Interviewer: The target is a DUF7344 domain-containing protein from Natranaeroarchaeum, possibly just one domain of it: MGTHGRPASTERRSLTSGSGKRTSEIIRLLAPRRRQRLVAILEKRPATIDRHVVARTLVTEESDTNVPGSAAVQRVEIDLHHNHLPALDEAGVVQYDPERGTVQLRDTSQVKRVLAMVDRQRGYSSGL

The starting nanobody, numbered sequentially along its chain, is: QVQLQESGGGLVQAGGSLRLSCAASGTTSSIGEMGWYRQAPGKEREFVATIFSGGKTLYADSVKGRFTISRDNAKNTVYLQMNSLKPEDTAVYYCAVRLRGNYSKLYWGQGTQVTVSS

Predicted complex (target, then binder):
Amino acid sequence: MGTHGRPASTERRSLTSGSGKRTSEIIRLLAPRRRQRLVAILEKRPATIDRHVVARTLVTEESDTNVPGSAAVQRVEIDLHHNHLPALDEAGVVQYDPERGTVQLRDTSQVKRVLAMVDRQRGYSSGL
Amino acid sequence: QVQLQESGGGLVQAGGSLRLSCAASGTTSSIGEMGWYRQAPGKEREFVATIFSGGKTLYADSVKGRFTISRDNAKNTVYLQMNSLKPEDTAVYYCAVRLRGNYSKLYWGQGTQVTVSS
């Protein structure tokens, strides 16, 4: 229910020669504020990160609190698992292992370009 | 094609218990995540609980402490023990599974009705 399938597979003929993923599609995927914060967290931590740790960090940032409650963290973790991480994994932005509960930002030039564009669109972005 | 068959729904008074079961068949692939969702009339389908093949679980806040998810890997069956039921738990409960290595697709059951009377 909270996760969506992969609807874009049928339109690869003209734009997919050599790339596989279009920059404009990735930019649209990063429109949600939570996804932007998620990617910023991953960018600061190049190693594989536990989904739970990402969730705790998001709650801290989004609620401006030093001590995030366990219920709030679990709600965010569920949202990450069903919504954000699968979408970003399918688009090639992250590598997500739902069974181990781990995620890592992919280290590609396309991902770096998209993140720079997102930061520029937000201007002085949180950088957090 | 994965086939999911739910059972165990019914009518129960508030404070009561029910145990849902869902058996997965029709695939030679290993079942990964198995879970439960629910949909009340006029509302969006919502997450209830899931259990990963390694045993880790996640629960929606509204059911944590009252519901327990478990699985029997030999039978490819997931269970939801629902205790301390409230009228707000009234919904159609759907089983959902992912195959290992293909986490982007959920396979859904037909659903089983749970009705909790006050």

Designer: All the structures and outcomes here are model-based predictions, and none has been tested experimentally.

Interviewer: What happens with G32R+S53R?

Designer: The binder's Gly32, in CDR1, only grazes the target's Glu99, while its Ser53, in CDR2, hydrogen-bonds to Glu99 through both backbone and side chain. The design is predicted to bind worse, so the starting sequence remains the parent. No reliable binding arrangement emerges. Arginine complements glutamate in charge, but one or both may be too bulky here.

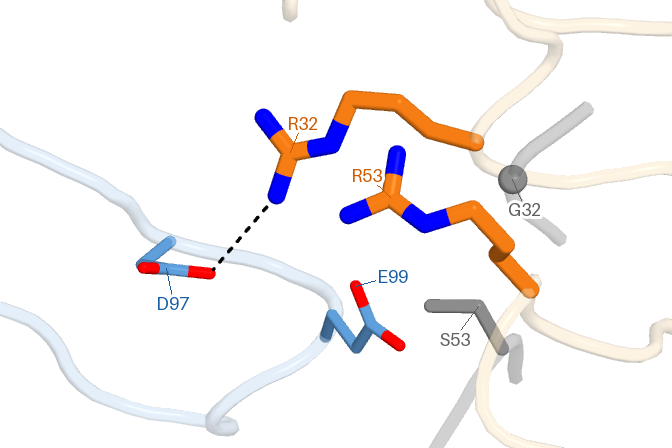
G32R+S53R near the target's Asp97 and Glu99, with old side chains in gray, new ones in orange and target residues in blue. These views use one predicted model apiece and draw its polar contacts as dashes; the text follows the consensus of the predictions, so the two can differ.

Interviewer: What about K105D, in CDR3?

Designer: Lys105 has no lasting contact with the target. This design ranks higher and becomes the parent sequence. Asp105 finds no steady partner either, but the binder shifts: its Glu33 stops packing against the target's His81 and nears Glu99, and its Lys64 loses a hydrogen bond to Gln74. Those contacts don't explain the gain. Perhaps negative charge suits the target's arginine-rich N-terminal segment.

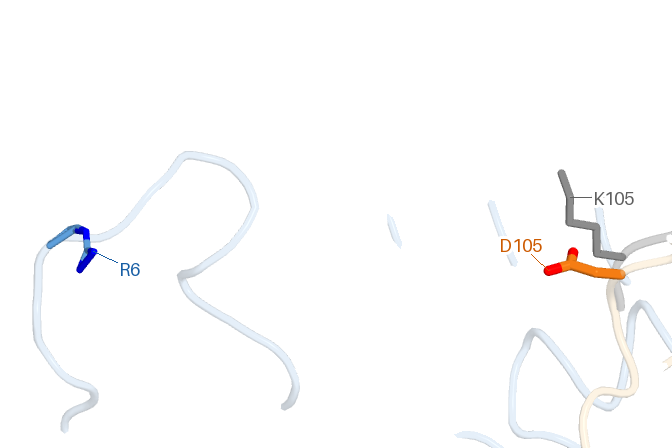
K105D with the target's Arg6.

Interviewer: How does F52V+L58D fare?

Designer: Both are in CDR2. Phe52 rests against the target's Arg51, His81, Pro98 and Glu99, and Leu58 against its helical Glu77 and Ile78. The design is a far poorer predicted binder, with no dependable placement, and is dropped. Valine offers less packing surface and aspartate would put negative charge near Glu77, so either could be responsible.

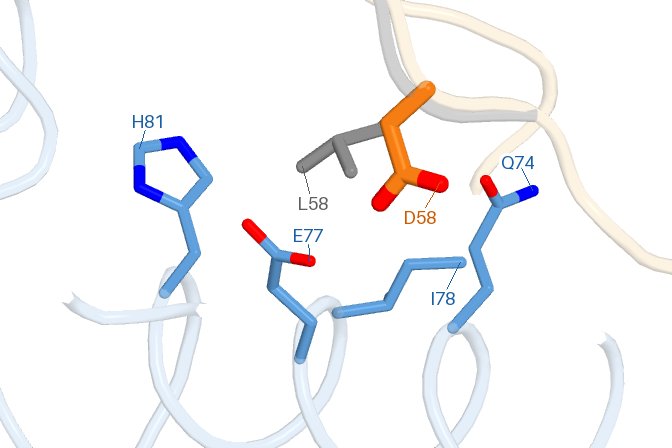
L58D with the target's Gln74, Glu77, Ile78 and His81.

Interviewer: And K56S?

Designer: In the parent sequence, Lys56 of CDR2 hydrogen-bonds to the backbone of the target's Arg100. The mutation is expected to reduce affinity, so lysine stays. Ser56 makes no consistent contact, probably because it is too short to reach.

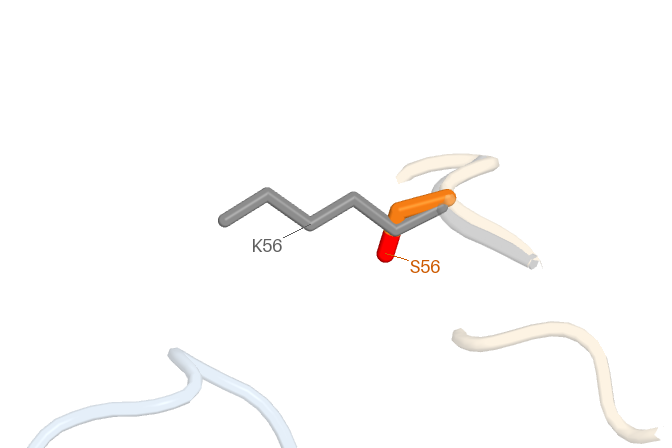
K56S, with no target residue close enough to be drawn.

Interviewer: What does F52Y+Y103I do?

Designer: Phe52 sits in the patch around the target's His81 and Pro98, and Tyr103 of CDR3 lies against the target's Asp97 and Pro98. The design ranks far lower and is set aside. It has no convincing docked position. Both mutations could disturb packing around Pro98, and this pair alone can't separate them.

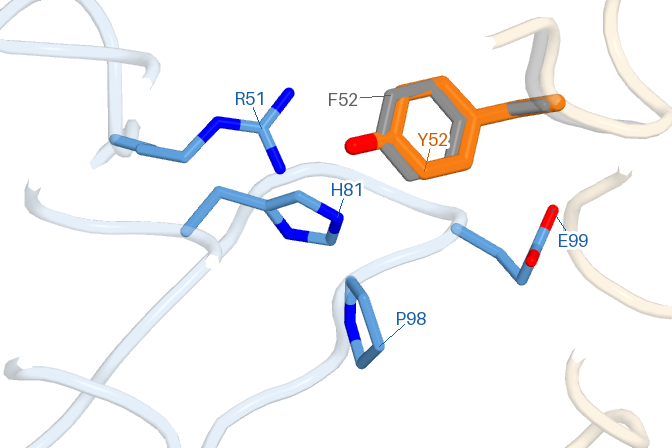
F52Y with the target's Arg51, His81, Pro98 and Glu99.

Interviewer: How about F52K+Y59S?

Designer: Besides Phe52's packing, this involves Tyr59 in CDR2, whose backbone hydrogen-bonds to the target's Gln74. The design is predicted to bind much worse, leaving the parent sequence unchanged. Its placement is uncertain. Serine could keep a backbone bond, so I suspect the flexible, charged lysine replacing a flat ring, though neither mutation is isolated.

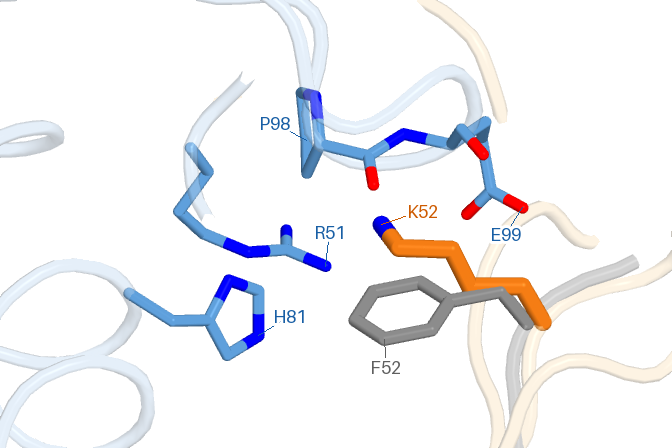
F52K with the target's Arg51, His81, Pro98 and Glu99.

Interviewer: What about F52Y alone?

Designer: It adds just a hydroxyl to the ring that touches the target's Arg51, His81, Pro98 and Glu99. That is expected to reduce affinity sharply, and phenylalanine stays. Again no reliable complex forms, so F52Y would suffice to explain the result with Y103I. The site may lack room or a bonding partner for the hydroxyl.

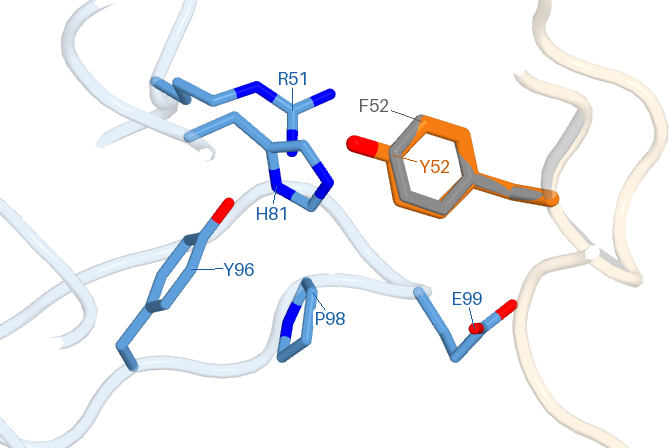
F52Y with the target's Arg51, His81, Tyr96, Pro98 and Glu99.

Interviewer: What comes of E33Q?

Designer: Glu33, in CDR1, hydrogen-bonds to the target's His81. Its backbone also bonds to the target's Glu99, although their negative charges sit close. The design ranks far lower and isn't kept. It has no well-defined placement. Glutamine removes the repulsion, but I infer that a charged hydrogen-bond acceptor for His81 matters more.

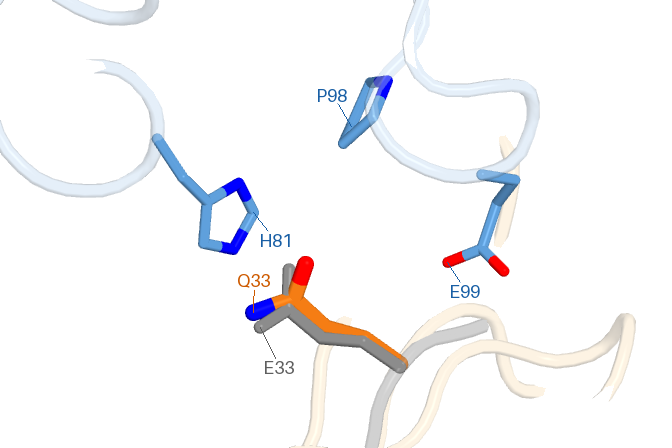
E33Q with the target's His81, Pro98 and Glu99.

Interviewer: And Y59I+L106M?

Designer: Tyr59 makes its backbone bond to the target's Gln74, while Leu106 in CDR3 has no regular partner. This is a better predicted binder and the new parent sequence. Ile59 preserves the bond, and Met106 makes no steady contact. The binder's Glu33 and Ser53 lose their backbone bonds to the target's Glu99, and the Glu33–Glu99 charge repulsion eases. That relief may help, but the contacts single out neither mutation.

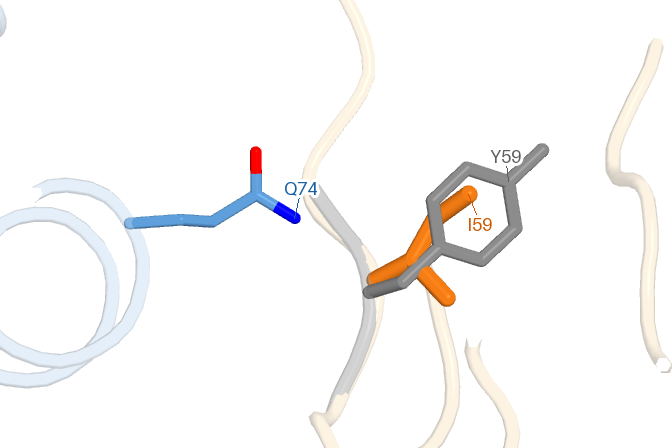
Y59I with the target's Gln74.

Interviewer: What is the prediction for E33D+L58F?

Designer: Glu33 bonds to the target's His81, and Leu58 now lies against Glu77, Ile78 and His81 on that helix. The design is predicted to bind far worse and is discarded. Asp33 still bonds to His81 and also packs against it, but Phe58 touches only Glu77 and Ile78. The binder's Tyr37 loses packing with the target's His82, its Phe52 leaves Arg51, and its Lys56 approaches that like-charged arginine. Despite added backbone bonds to Glu99, the overall fit seems disturbed.

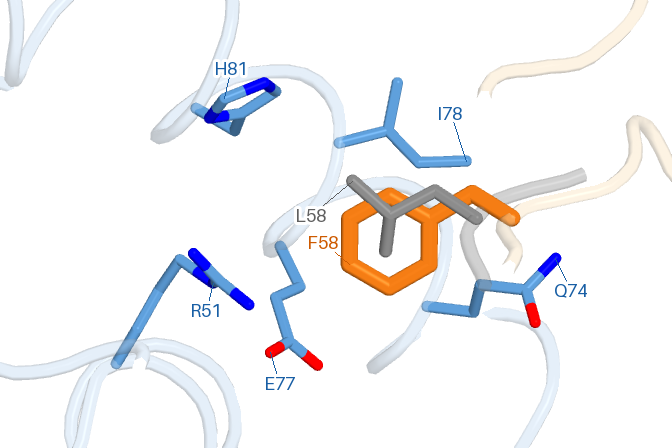
L58F with the target's Arg51, Gln74, Glu77, Ile78 and His81.

Interviewer: What if D105K restores the original lysine?

Designer: Asp105 has no persistent target contact. The reversal ranks far lower, so aspartate stays. Lys105 has no partner either, yet the binder shifts. It gains contacts with the target's Gln74, Glu90 and Glu99, while its Phe52 loses Arg51 and its Leu58 loses Glu77. Both directions of this swap favor aspartate, which suggests a longer-range charge effect.

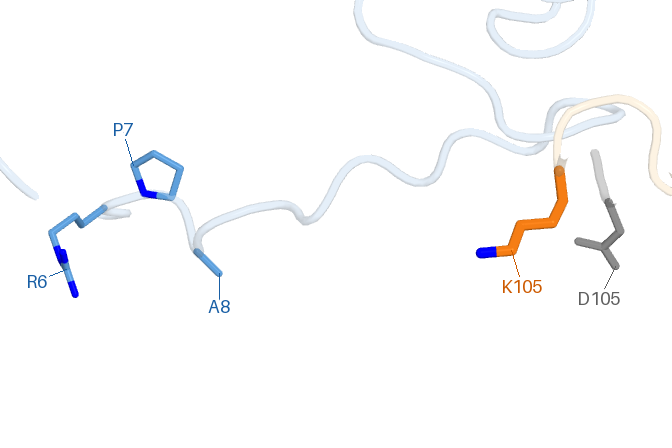
D105K with the target's Arg6, Pro7 and Ala8.

Interviewer: How does N102Q+D105I compare?

Designer: Neither Asn102 nor Asp105, both in CDR3, touches the target consistently. The pair is expected to reduce affinity and isn't carried forward. Gln102 remains unengaged, Ile105 leans on the target's Arg12, and the binder's Phe52 loses Arg51. The new packing may not make up for the lost negative charge, though Gln102 could contribute too.

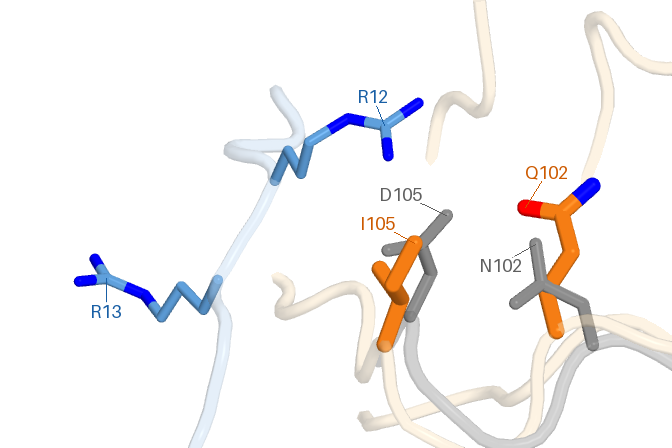
N102Q+D105I with the target's Arg12 and Arg13.

Interviewer: And N102G?

Designer: This removes a side chain that has no steady target partner. The design is predicted to bind better and takes over as the parent sequence. Gly102 just brushes the target's Tyr96 and Pro98. The binder's Tyr103 gains packing with Pro86, and its Glu33 and Ser53 recover their backbone bonds to Glu99. Glycine's small size and flexibility probably let the loop settle closer.

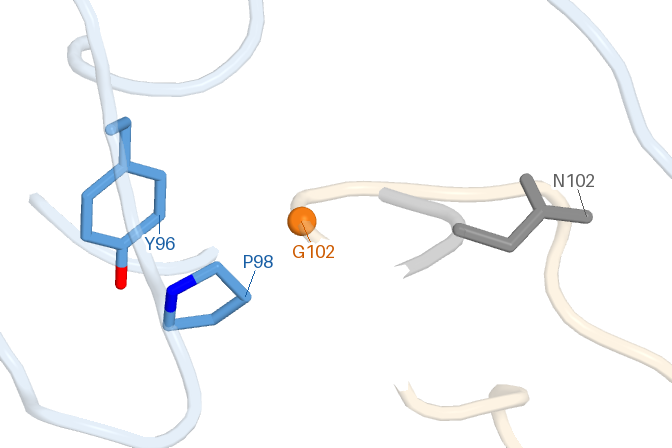
N102G with the target's Tyr96 and Pro98.

Interviewer: What happens with S53T+Y103M?

Designer: Ser53 bonds to the target's Glu99, and Tyr103 rests on its Pro86, Tyr96 and Pro98. The design ranks higher, and both mutations enter the parent sequence. Thr53 keeps a hydroxyl and the Glu99 bonds. Met103 retains tyrosine's partners, adds packing with the target's Arg13 and Asp89, and bonds to Arg13 through its backbone. A flexible nonpolar chain may fit this surface better, but threonine could share the credit.

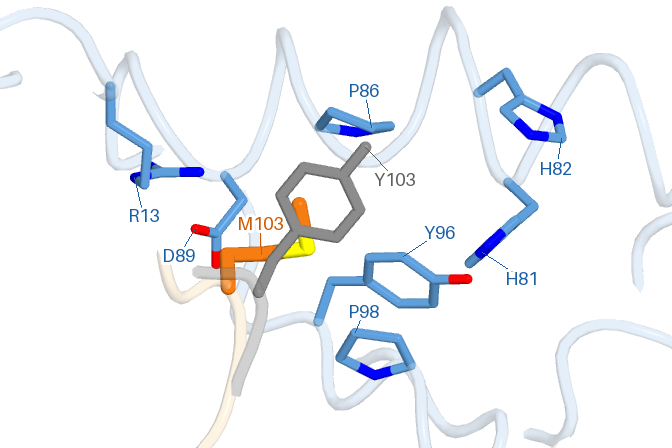
Y103M with the target's Arg13, His81, His82, Pro86, Asp89, Tyr96 and Pro98.

Interviewer: What about G32N+M103Y?

Designer: Gly32 lightly touches the target's Glu99, and Met103 spans Arg13, Pro86, Asp89, Tyr96 and Pro98. This is a much poorer predicted binder, so the parent sequence stands. No trustworthy arrangement emerges. Earlier designs dock with Tyr103, which casts suspicion on adding a side chain at position 32, without proving it.

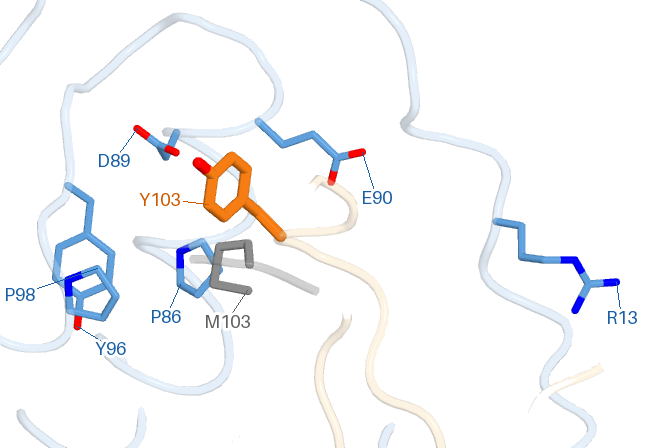
M103Y with the target's Arg13, Pro86, Asp89, Glu90, Tyr96 and Pro98.

Interviewer: How does F52Y behave in this parent sequence?

Designer: Phe52 now contacts the target's His81, Pro98 and Glu99. The mutation is expected to reduce affinity greatly and is not retained. The binder again has no reliable placement, suggesting that the hydroxyl is a local problem that the other mutations don't relieve.

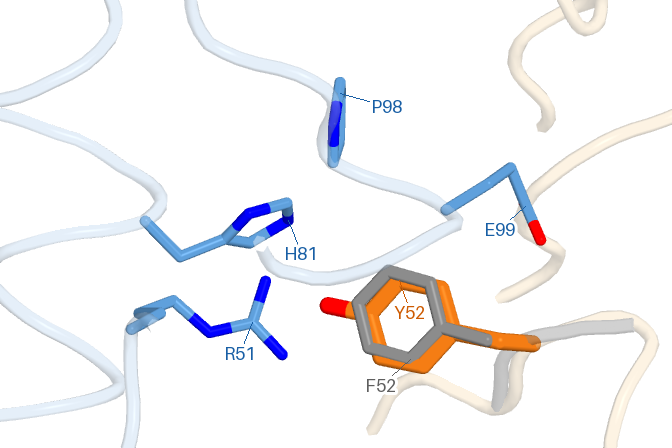
F52Y with the target's Arg51, His81, Pro98 and Glu99.

Interviewer: And I59R+Y107R?

Designer: Ile59's backbone bonds to the target's Gln74, and Tyr107 in CDR3 lies against its Ala8. The design ranks far lower and is dropped. Its position on the target is unresolved. Lost nonpolar packing may matter, as may added positive charge near the target's Arg6 and Arg75, but the mutations can't be separated.

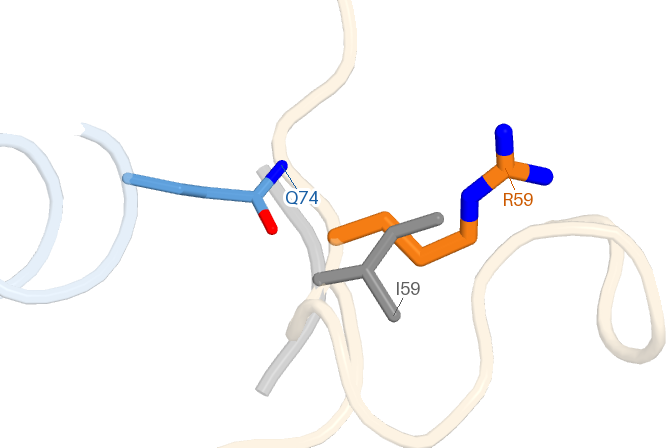
I59R with the target's Gln74.

Interviewer: What does L58F do by itself?

Designer: Leu58 nestles against the target's Glu77, Ile78 and His81. The design is predicted to bind much worse, so leucine stays. No dependable complex emerges. The rigid, larger ring probably fits this helix poorly, which could also account for the result with E33D.

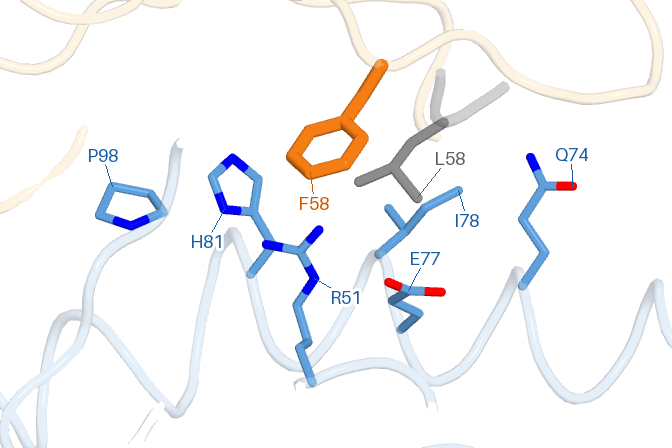
L58F with the target's Arg51, Gln74, Glu77, Ile78, His81 and Pro98.

Interviewer: Which design is best overall?

Designer: The one carrying S53T+Y59I+N102G+Y103M+K105D+L106M. It is predicted to bind far better than the starting sequence, with moderate confidence in its interface: QVQLQESGGGLVQAGGSLRLSCAASGTTSSIGEMGWYRQAPGKEREFVATIFTGGKTLIADSVKGRFTISRDNAKNTVYLQMNSLKPEDTAVYYCAVRLRGGMSDMYWGQGTQVTVSS

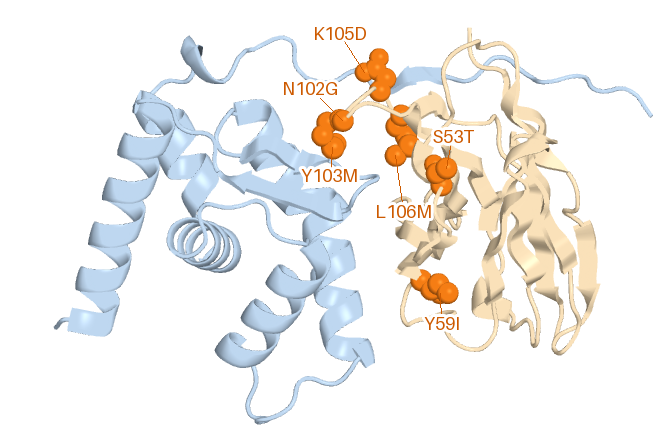
The whole final complex, with the target in pale blue, the binder in pale orange and side chains that differ from the start as orange spheres.

Interviewer: So what does this target want from a binder?

Designer: The predictions favor a close fit around the target's His81, Pro98 and Glu99. On the binder, that means phenylalanine at 52, negatively charged glutamate at 33, a small hydroxyl side chain at 53 and leucine at 58. Long-reaching Lys56 is preferred to serine, while position 59 bonds through its backbone and accepts isoleucine. The framework residues Tyr37, Phe47 and Asp61 engage the target's His82, Ile78 and Arg75, though none is varied.

In CDR3, the predictions favor glycine at 102, aspartate at 105 and, with Thr53 alongside, methionine at 103. In the best design, the binder's Val2, Leu4, Met106 and Trp108 also pair backbones with the target's N-terminal segment, and its Arg45 forms a salt bridge with the target's Glu11.

The clearest things to avoid, according to the predictions, are tyrosine at 52, glutamine at 33, phenylalanine at 58 and lysine at 105. Replacing the binder's Gly32 or adding arginines also looks risky, although that evidence comes only from paired mutations.